Interviewer: What chemical problem does this site on an Actinomycetes pyridoxamine 5'-phosphate oxidase family protein pose?

Designer: It mixes aromatic rings and methionines with charged side chains and exposed backbone. A binder has to cover the greasy parts while finding partners for the polar groups it shields from water. Every structure and binding effect discussed here is computed, not measured.

Interviewer: The target sequence is: MMPRRHQITMTPAEIADFLDREKTLVLGVQRPEAPHLTAMWFVRRGSDLLLWTYARSQKAVSARRHGRASVLVESGTTYETLQGLSADCDVEIVEDPDDVLAIGAAIADRYGSAMLSADSADGRAAELRAAGRRRIGLVLHPTRYRTWDHRKLGATTTTTAT

The starting minibinder, our first parent, is: GELTSAAALRALPTEEDRELMLRRARQLRQPQDINLDDPEEVKHLFNVLFKFMDENSESFAKSGVTEEEKEEIRQAVLKILKEEQ

Predicted starting complex, target first:
């Protein structure tokens, strides 16, 4: 018996493609009363997800204290096009300034002029260093995925009908 | 003195420009985790925001907003963002 869940899960390659396409990740971190959820810019590096955040932010404090976070990335405007990924992650804190800057640079490569405004390469580098001065990196290591791609329901249904 | 957010944003050419700028400022702030109490982060946010306005609003691009007017706009938008969170 083939459960419907297996028919719509993403493969590792599909997960990578989805994460390279979708621009915003919801980060969930633990708090005493309720989780703190925020939309974040991110970049994929292999199976890892790279973010950076202000060192004294609630996200940074929680990640440092608990070493865990959750992520959600989703899209689709109709039932037949819903896609999503939820993951439980271990969190690695990055504090070395050169490593933090490297994470910031990777994010900036993805978001371009939405993130850095200077017209010259030297100006953009200076902006990036300034933005990173009081930040840390968060490297998320997914330990468990839950994925769904409703476009596979249509493809499976169409194949069966013919 | 004390300016209302609407009054301070009158340096922008149109009401559509005021709404576009505020919407974009909100969209940029959260995903980057901008610290509104850090002058360098605020300066960065507004450099990106003004470039966006130049690129996405013909009326703003043609308006010749002065550096003094940009500072007024910056302070007004910053006040609004701080009041919202």

What happens with I34V+E41M+K51V?

Designer: Binder Ile34 grazes target Arg135, Glu41 forms a salt bridge with that arginine, and Lys51 pairs with target Asp119 while lying against Ser117 and hydrogen-bonding to its backbone. The variant is predicted to bind far worse, with no reliable placement on the target. Losing the charge pairs may be responsible, but the three substitutions cannot be separated here.

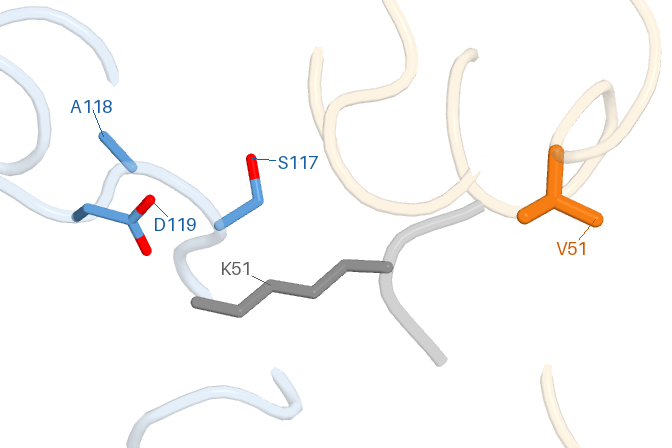
K51V overlaid on the parent's pose, with the old side chain gray, the new one orange, and target Ser117, Ala118 and Asp119 blue. Here and below, any dashes link polar atoms that lie close in one sampled model; a bond that most other predictions lack is treated as absent in the text.

Interviewer: And D33E+I34L+E41Y?

Designer: Besides the two binder residues at target Arg135, this changes Asp33, which pairs with target Lys59 and hydrogen-bonds to Thr53, the Tyr54 backbone and, through its own backbone, Arg135. The predicted effect is strongly negative, and no convincing complex emerges. Glutamate may be too long for that network, though losing the Glu41 charge could also explain it.

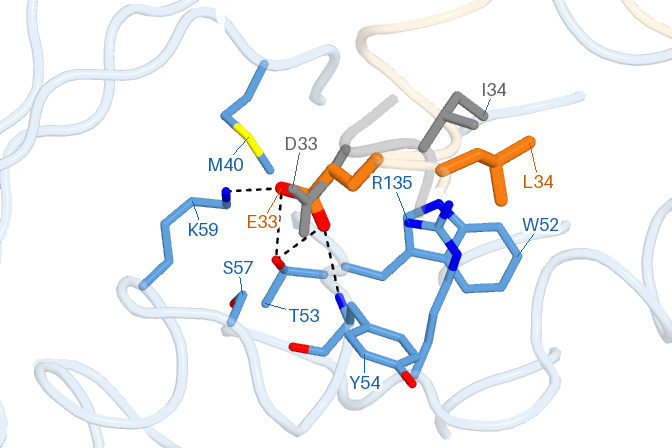
D33E and I34L near target Thr53, Tyr54, Lys59 and Arg135.

Interviewer: What about K51T alone?

Designer: It replaces the binder lysine that reaches target Ser117 and Asp119. The modelled interaction gets much weaker, leaving the pose uncertain. Threonine is short and neutral, so the lysine's reach and charge probably matter.

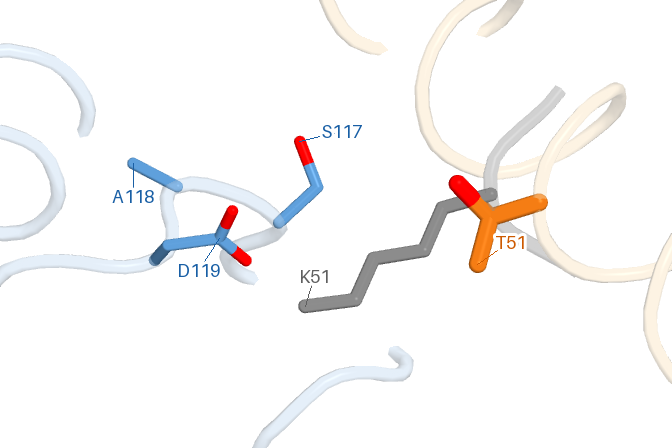
K51T beside target Ser117, Ala118 and Asp119.

Interviewer: How does Q32M fare?

Designer: Gln32, in the binder's second helix, rests on target Trp41, and its backbone hydrogen-bonds to Arg135. This variant is predicted to bind far better and becomes the parent. Methionine keeps both contacts, and its flexible, nonpolar chain probably suits the indole ring better than an amide does. Binder Gln30 gains a hydrogen bond to the target Ala39 backbone, and binder Asp38 engages Tyr54. Meanwhile, binder Pro31 loses its backbone bond to Trp41, and Val48 leaves target Ala114.

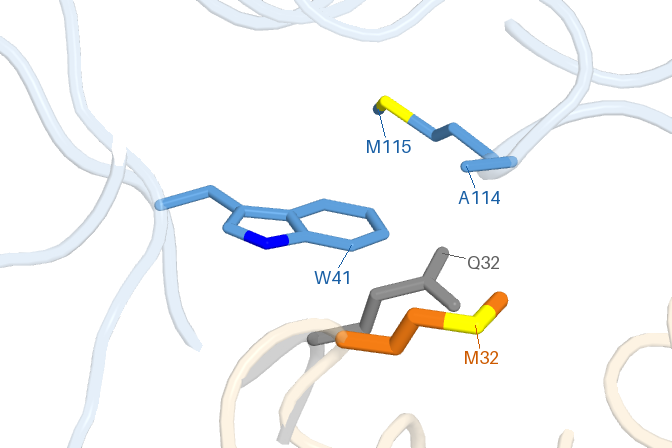
Q32M with target Trp41, Ala114 and Met115.

Interviewer: What does N35H do?

Designer: In this parent, the binder's loop residue Asn35 leans on target Tyr54 and hydrogen-bonds to it. The predicted effect is positive, so His35 is carried forward. It keeps the packing without the hydrogen bond, which suggests that a flat ring against the tyrosine is worth more here.

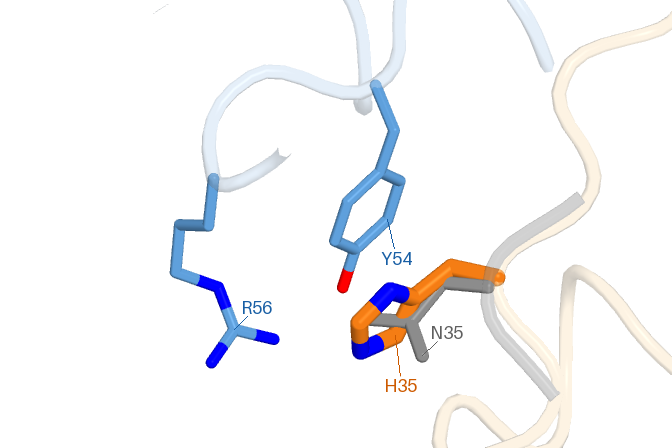
N35H next to target Tyr54 and Arg56.

Interviewer: And the E41D substitution?

Designer: Binder Glu41 lies against target Tyr54 and Arg134 and forms salt bridges with Arg134 and Arg135. With aspartate the modelled interaction gets weaker, so the parent stays. Both bridges survive, but that packing disappears, as does the backbone bond from binder Met32 to Arg135. Despite new contacts elsewhere, glutamate's extra methylene seems to supply something charge alone cannot.

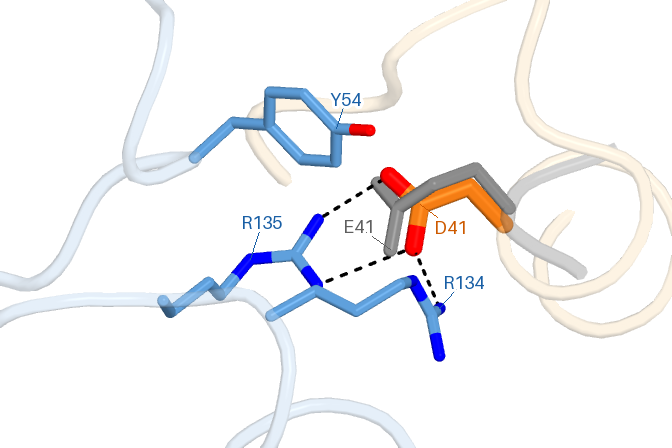
E41D among target Tyr54, Arg134 and Arg135.

Interviewer: What comes of M32F?

Designer: Binder Met32 now touches target Trp41 and Met115, alongside its backbone bond to Arg135. The phenylalanine variant is predicted to bind much worse. The ring still meets Trp41 and Met115, but the backbone bond goes, binder Leu28 leaves Trp41, and Gln30 loses target Thr38 and Ala39. A rigid, bulky ring probably displaces the helix where methionine can bend to fit.

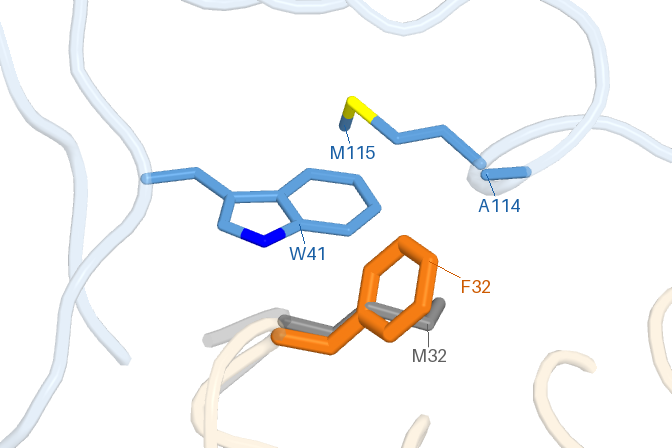
M32F with target Trp41, Ala114 and Met115.

Interviewer: How about N47D?

Designer: Asn47, in the binder's third helix, only brushes target Ser117. Predicted binding is essentially unchanged, and the parent is kept. Aspartate makes the same glancing contact. Binder Glu40 gains a salt bridge to target Arg134 while Pro31 loses contact with target Met40, changes that may offset each other.

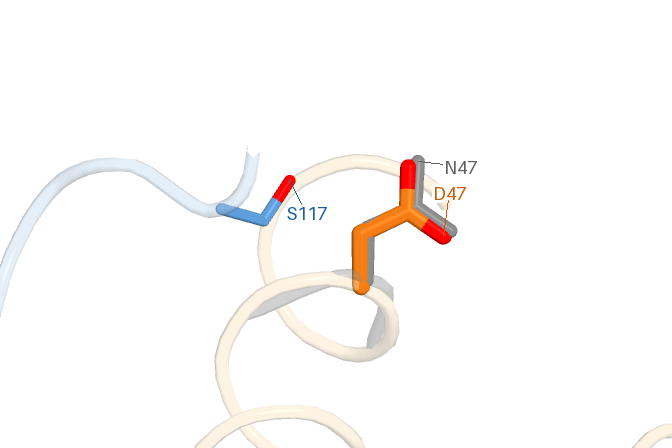
N47D beside target Ser117.

Interviewer: And N47V at the same position?

Designer: Again the asparagine has just that light touch on target Ser117. The predicted effect is sharply negative, with no dependable pose. The contacts don't explain it, although valine's branched side chain is generally a poor fit for helices.

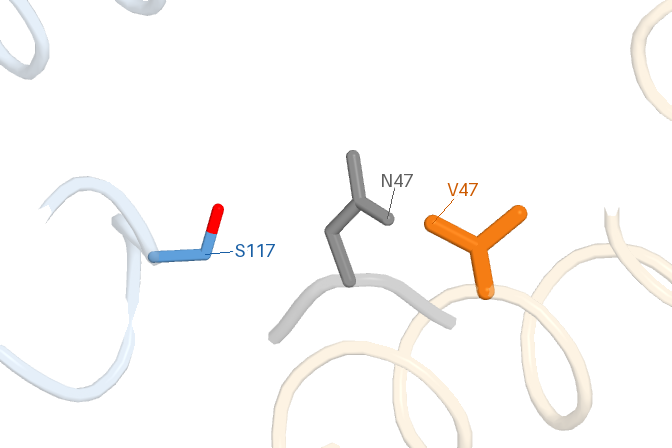
N47V superimposed on the parent's pose near target Ser117.

Interviewer: What does the round with P31V+D33S+H44R give?

Designer: Binder Pro31 sits on target Met40 and Trp41, Asp33 holds its network around Thr53 and Lys59, and His44 hydrogen-bonds to target Glu127 and the Met115 backbone. The modelled interaction stays about level, so none is adopted. Val31 adds contact with target Ala39 and a backbone bond to Trp41. Ser33 keeps the hydrogen bonds but loses the Lys59 salt bridge. Arg44 gives up the histidine's hydrogen bonds and lies against target Glu127 and Ala131, near the like-charged Arg135. Gains may be masking losses.

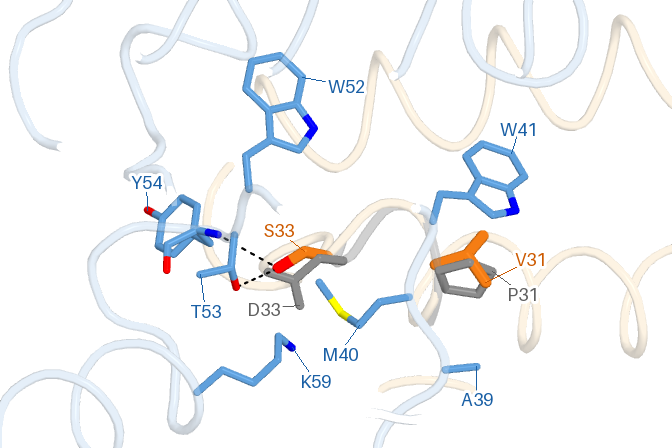
D33S and P31V near target Met40, Trp41, Thr53, Tyr54 and Lys59.

Interviewer: What happens with N47S?

Designer: The parent's Asn47 skims target Ser117, as before. With serine, the design is predicted to bind far worse and cannot be placed with confidence. Of the replacements tried, only aspartate is tolerated, so asparagine's size and shape may matter in a way the contacts don't reveal.

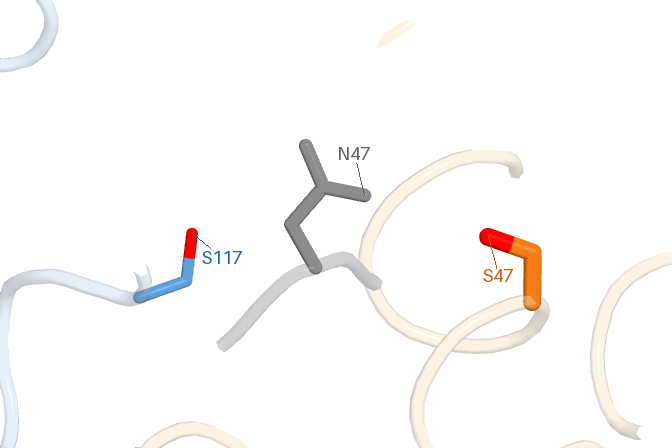
N47S overlaid on the parent's pose beside target Ser117.

Interviewer: And M21F+P31G+S63A?

Designer: Binder Met21 and Ser63 have no lasting contact with the target, while Pro31 rests on its Met40 and Trp41. The modelled interaction gets stronger, and all three substitutions enter the parent. Gly31 trades the proline's packing for a backbone hydrogen bond with Trp41, while Phe21 and Ala63 stay out of steady contact. Binder Met32 now reaches target Trp52, and His44 meets Leu116. Removing the proline ring may let the helix settle closer, but no single substitution can take the credit.

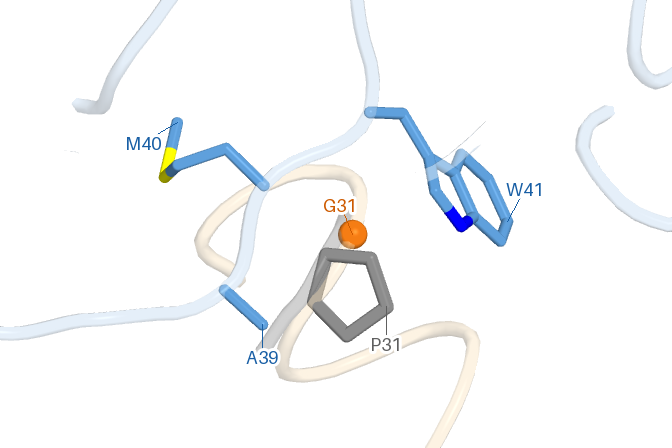
P31G alongside target Ala39, Met40 and Trp41.

Interviewer: What does V48A do?

Designer: Binder Val48 nestles against the target loop at Met115, Leu116 and Ser117. Shortening it has a large negative predicted effect. Alanine only grazes the loop, and binder His44 loses Leu116. Valine's two methyl groups probably fill space that keeps the third helix seated.

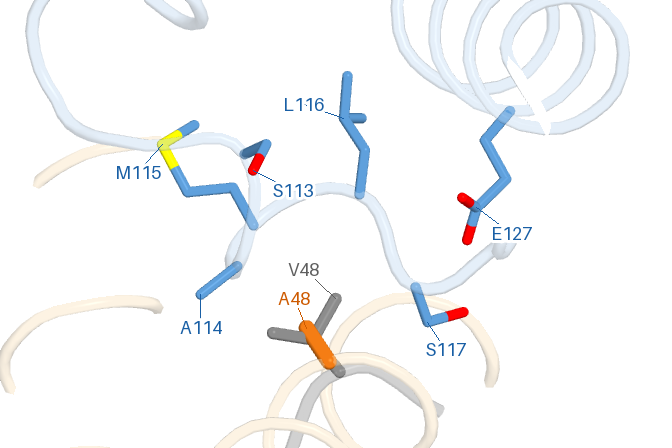
V48A by the target loop from Ser113 to Ser117, with Glu127.

Interviewer: And V48R?

Designer: This replaces the same valine against target Met115, Leu116 and Ser117. Here the modelled interaction becomes far weaker. Arginine finds a salt bridge with target Glu127, but the loop packing is gone and binder Met32 loses Trp52. Taken with alanine, this suggests that the spot needs compact nonpolar bulk, which a charge pair does not replace.

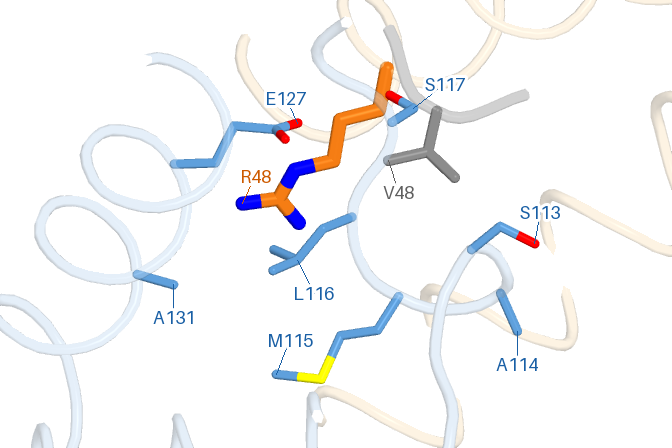
V48R with target Met115, Leu116, Ser117, Glu127 and Ala131.

Interviewer: How does L28M turn out?

Designer: Binder Leu28 lies against target Trp41. The predicted effect is neutral, and leucine stays. Methionine keeps Trp41 and adds target Met115, while binder His44 loses Leu116. Either nonpolar side chain appears adequate.

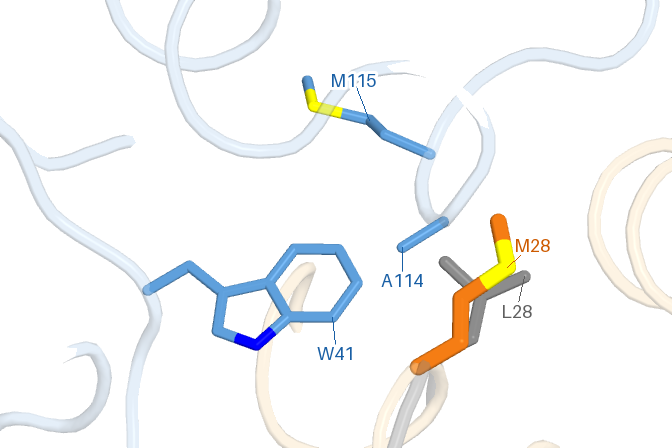
L28M near target Trp41, Ala114 and Met115.

Interviewer: What about M32D+I34W+H35W?

Designer: Binder Met32 sits among target Trp41, Trp52 and Met115, Ile34 brushes Arg135, and His35 leans on Tyr54. The combination is predicted to bind much worse, with no trustworthy pose. Burying a carboxylate among nonpolar groups is a plausible cause, but two tryptophans could also crowd the binder's loop.

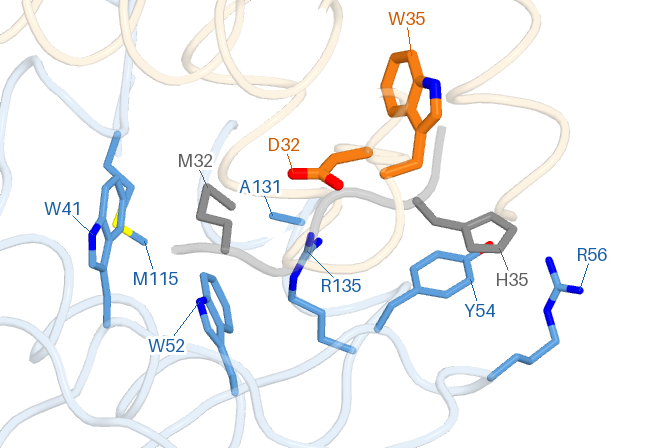
M32D and H35W laid onto the parent's pose, with target Trp41, Trp52, Tyr54 and Met115.

Interviewer: And L28Q+G31N+K79E?

Designer: Binder Leu28 and Gly31 meet target Trp41 through side chain and backbone respectively, while Lys79 has no steady partner on the target. The predicted effect is heavily negative, and the binder has no well-defined position. Polar amides may suit the tryptophan's surroundings poorly, though a contribution from the charge reversal cannot be excluded.

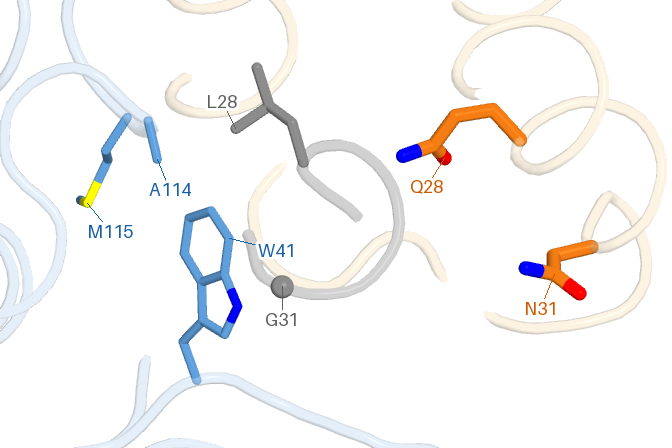
G31N and L28Q superimposed on the parent's pose near target Trp41, Ala114 and Met115.

Interviewer: Which design comes out best overall?

Designer: The one carrying M21F+P31G+Q32M+N35H+S63A. It is predicted to bind far better than the start, with a confidently modelled interface. Its sequence is: GELTSAAALRALPTEEDRELFLRRARQLRQGMDIHLDDPEEVKHLFNVLFKFMDENSESFAKAGVTEEEKEEIRQAVLKILKEEQ

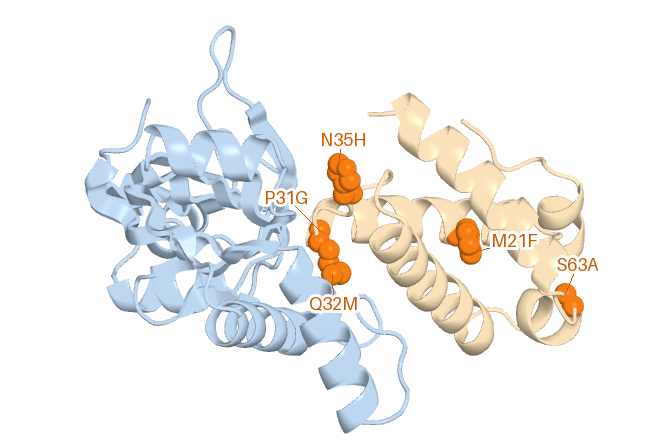
The final complex, with the target pale blue, the binder pale orange and side chains that differ from the start as orange spheres.

Interviewer: So what does this target want from a binder?

Designer: Around target Trp41, Trp52 and Met115, the predictions favor pliable nonpolar side chains: methionine at binder position 32 and leucine or methionine at 28. Glycine at 31 fits beside them, though its support comes only from a combined substitution. Target Tyr54 is best served by binder His35, and the target loop from Met115 to Ser117 by a compact valine at 48.

For the charged groups, they favor side chains with reach: binder Glu41 for target Arg134 and Arg135, and Lys51 for target Asp119. Position 33 appears to suit a short hydrogen-bonding residue, with aspartate also pairing with target Lys59.

They argue against phenylalanine at 32, shortening 41 or 51, and alanine or arginine at 48. Less certainly, they disfavor polar replacements beside target Trp41. They also favor keeping asparagine or aspartate at 47, since even a residue that hardly meets the target may not be free to change.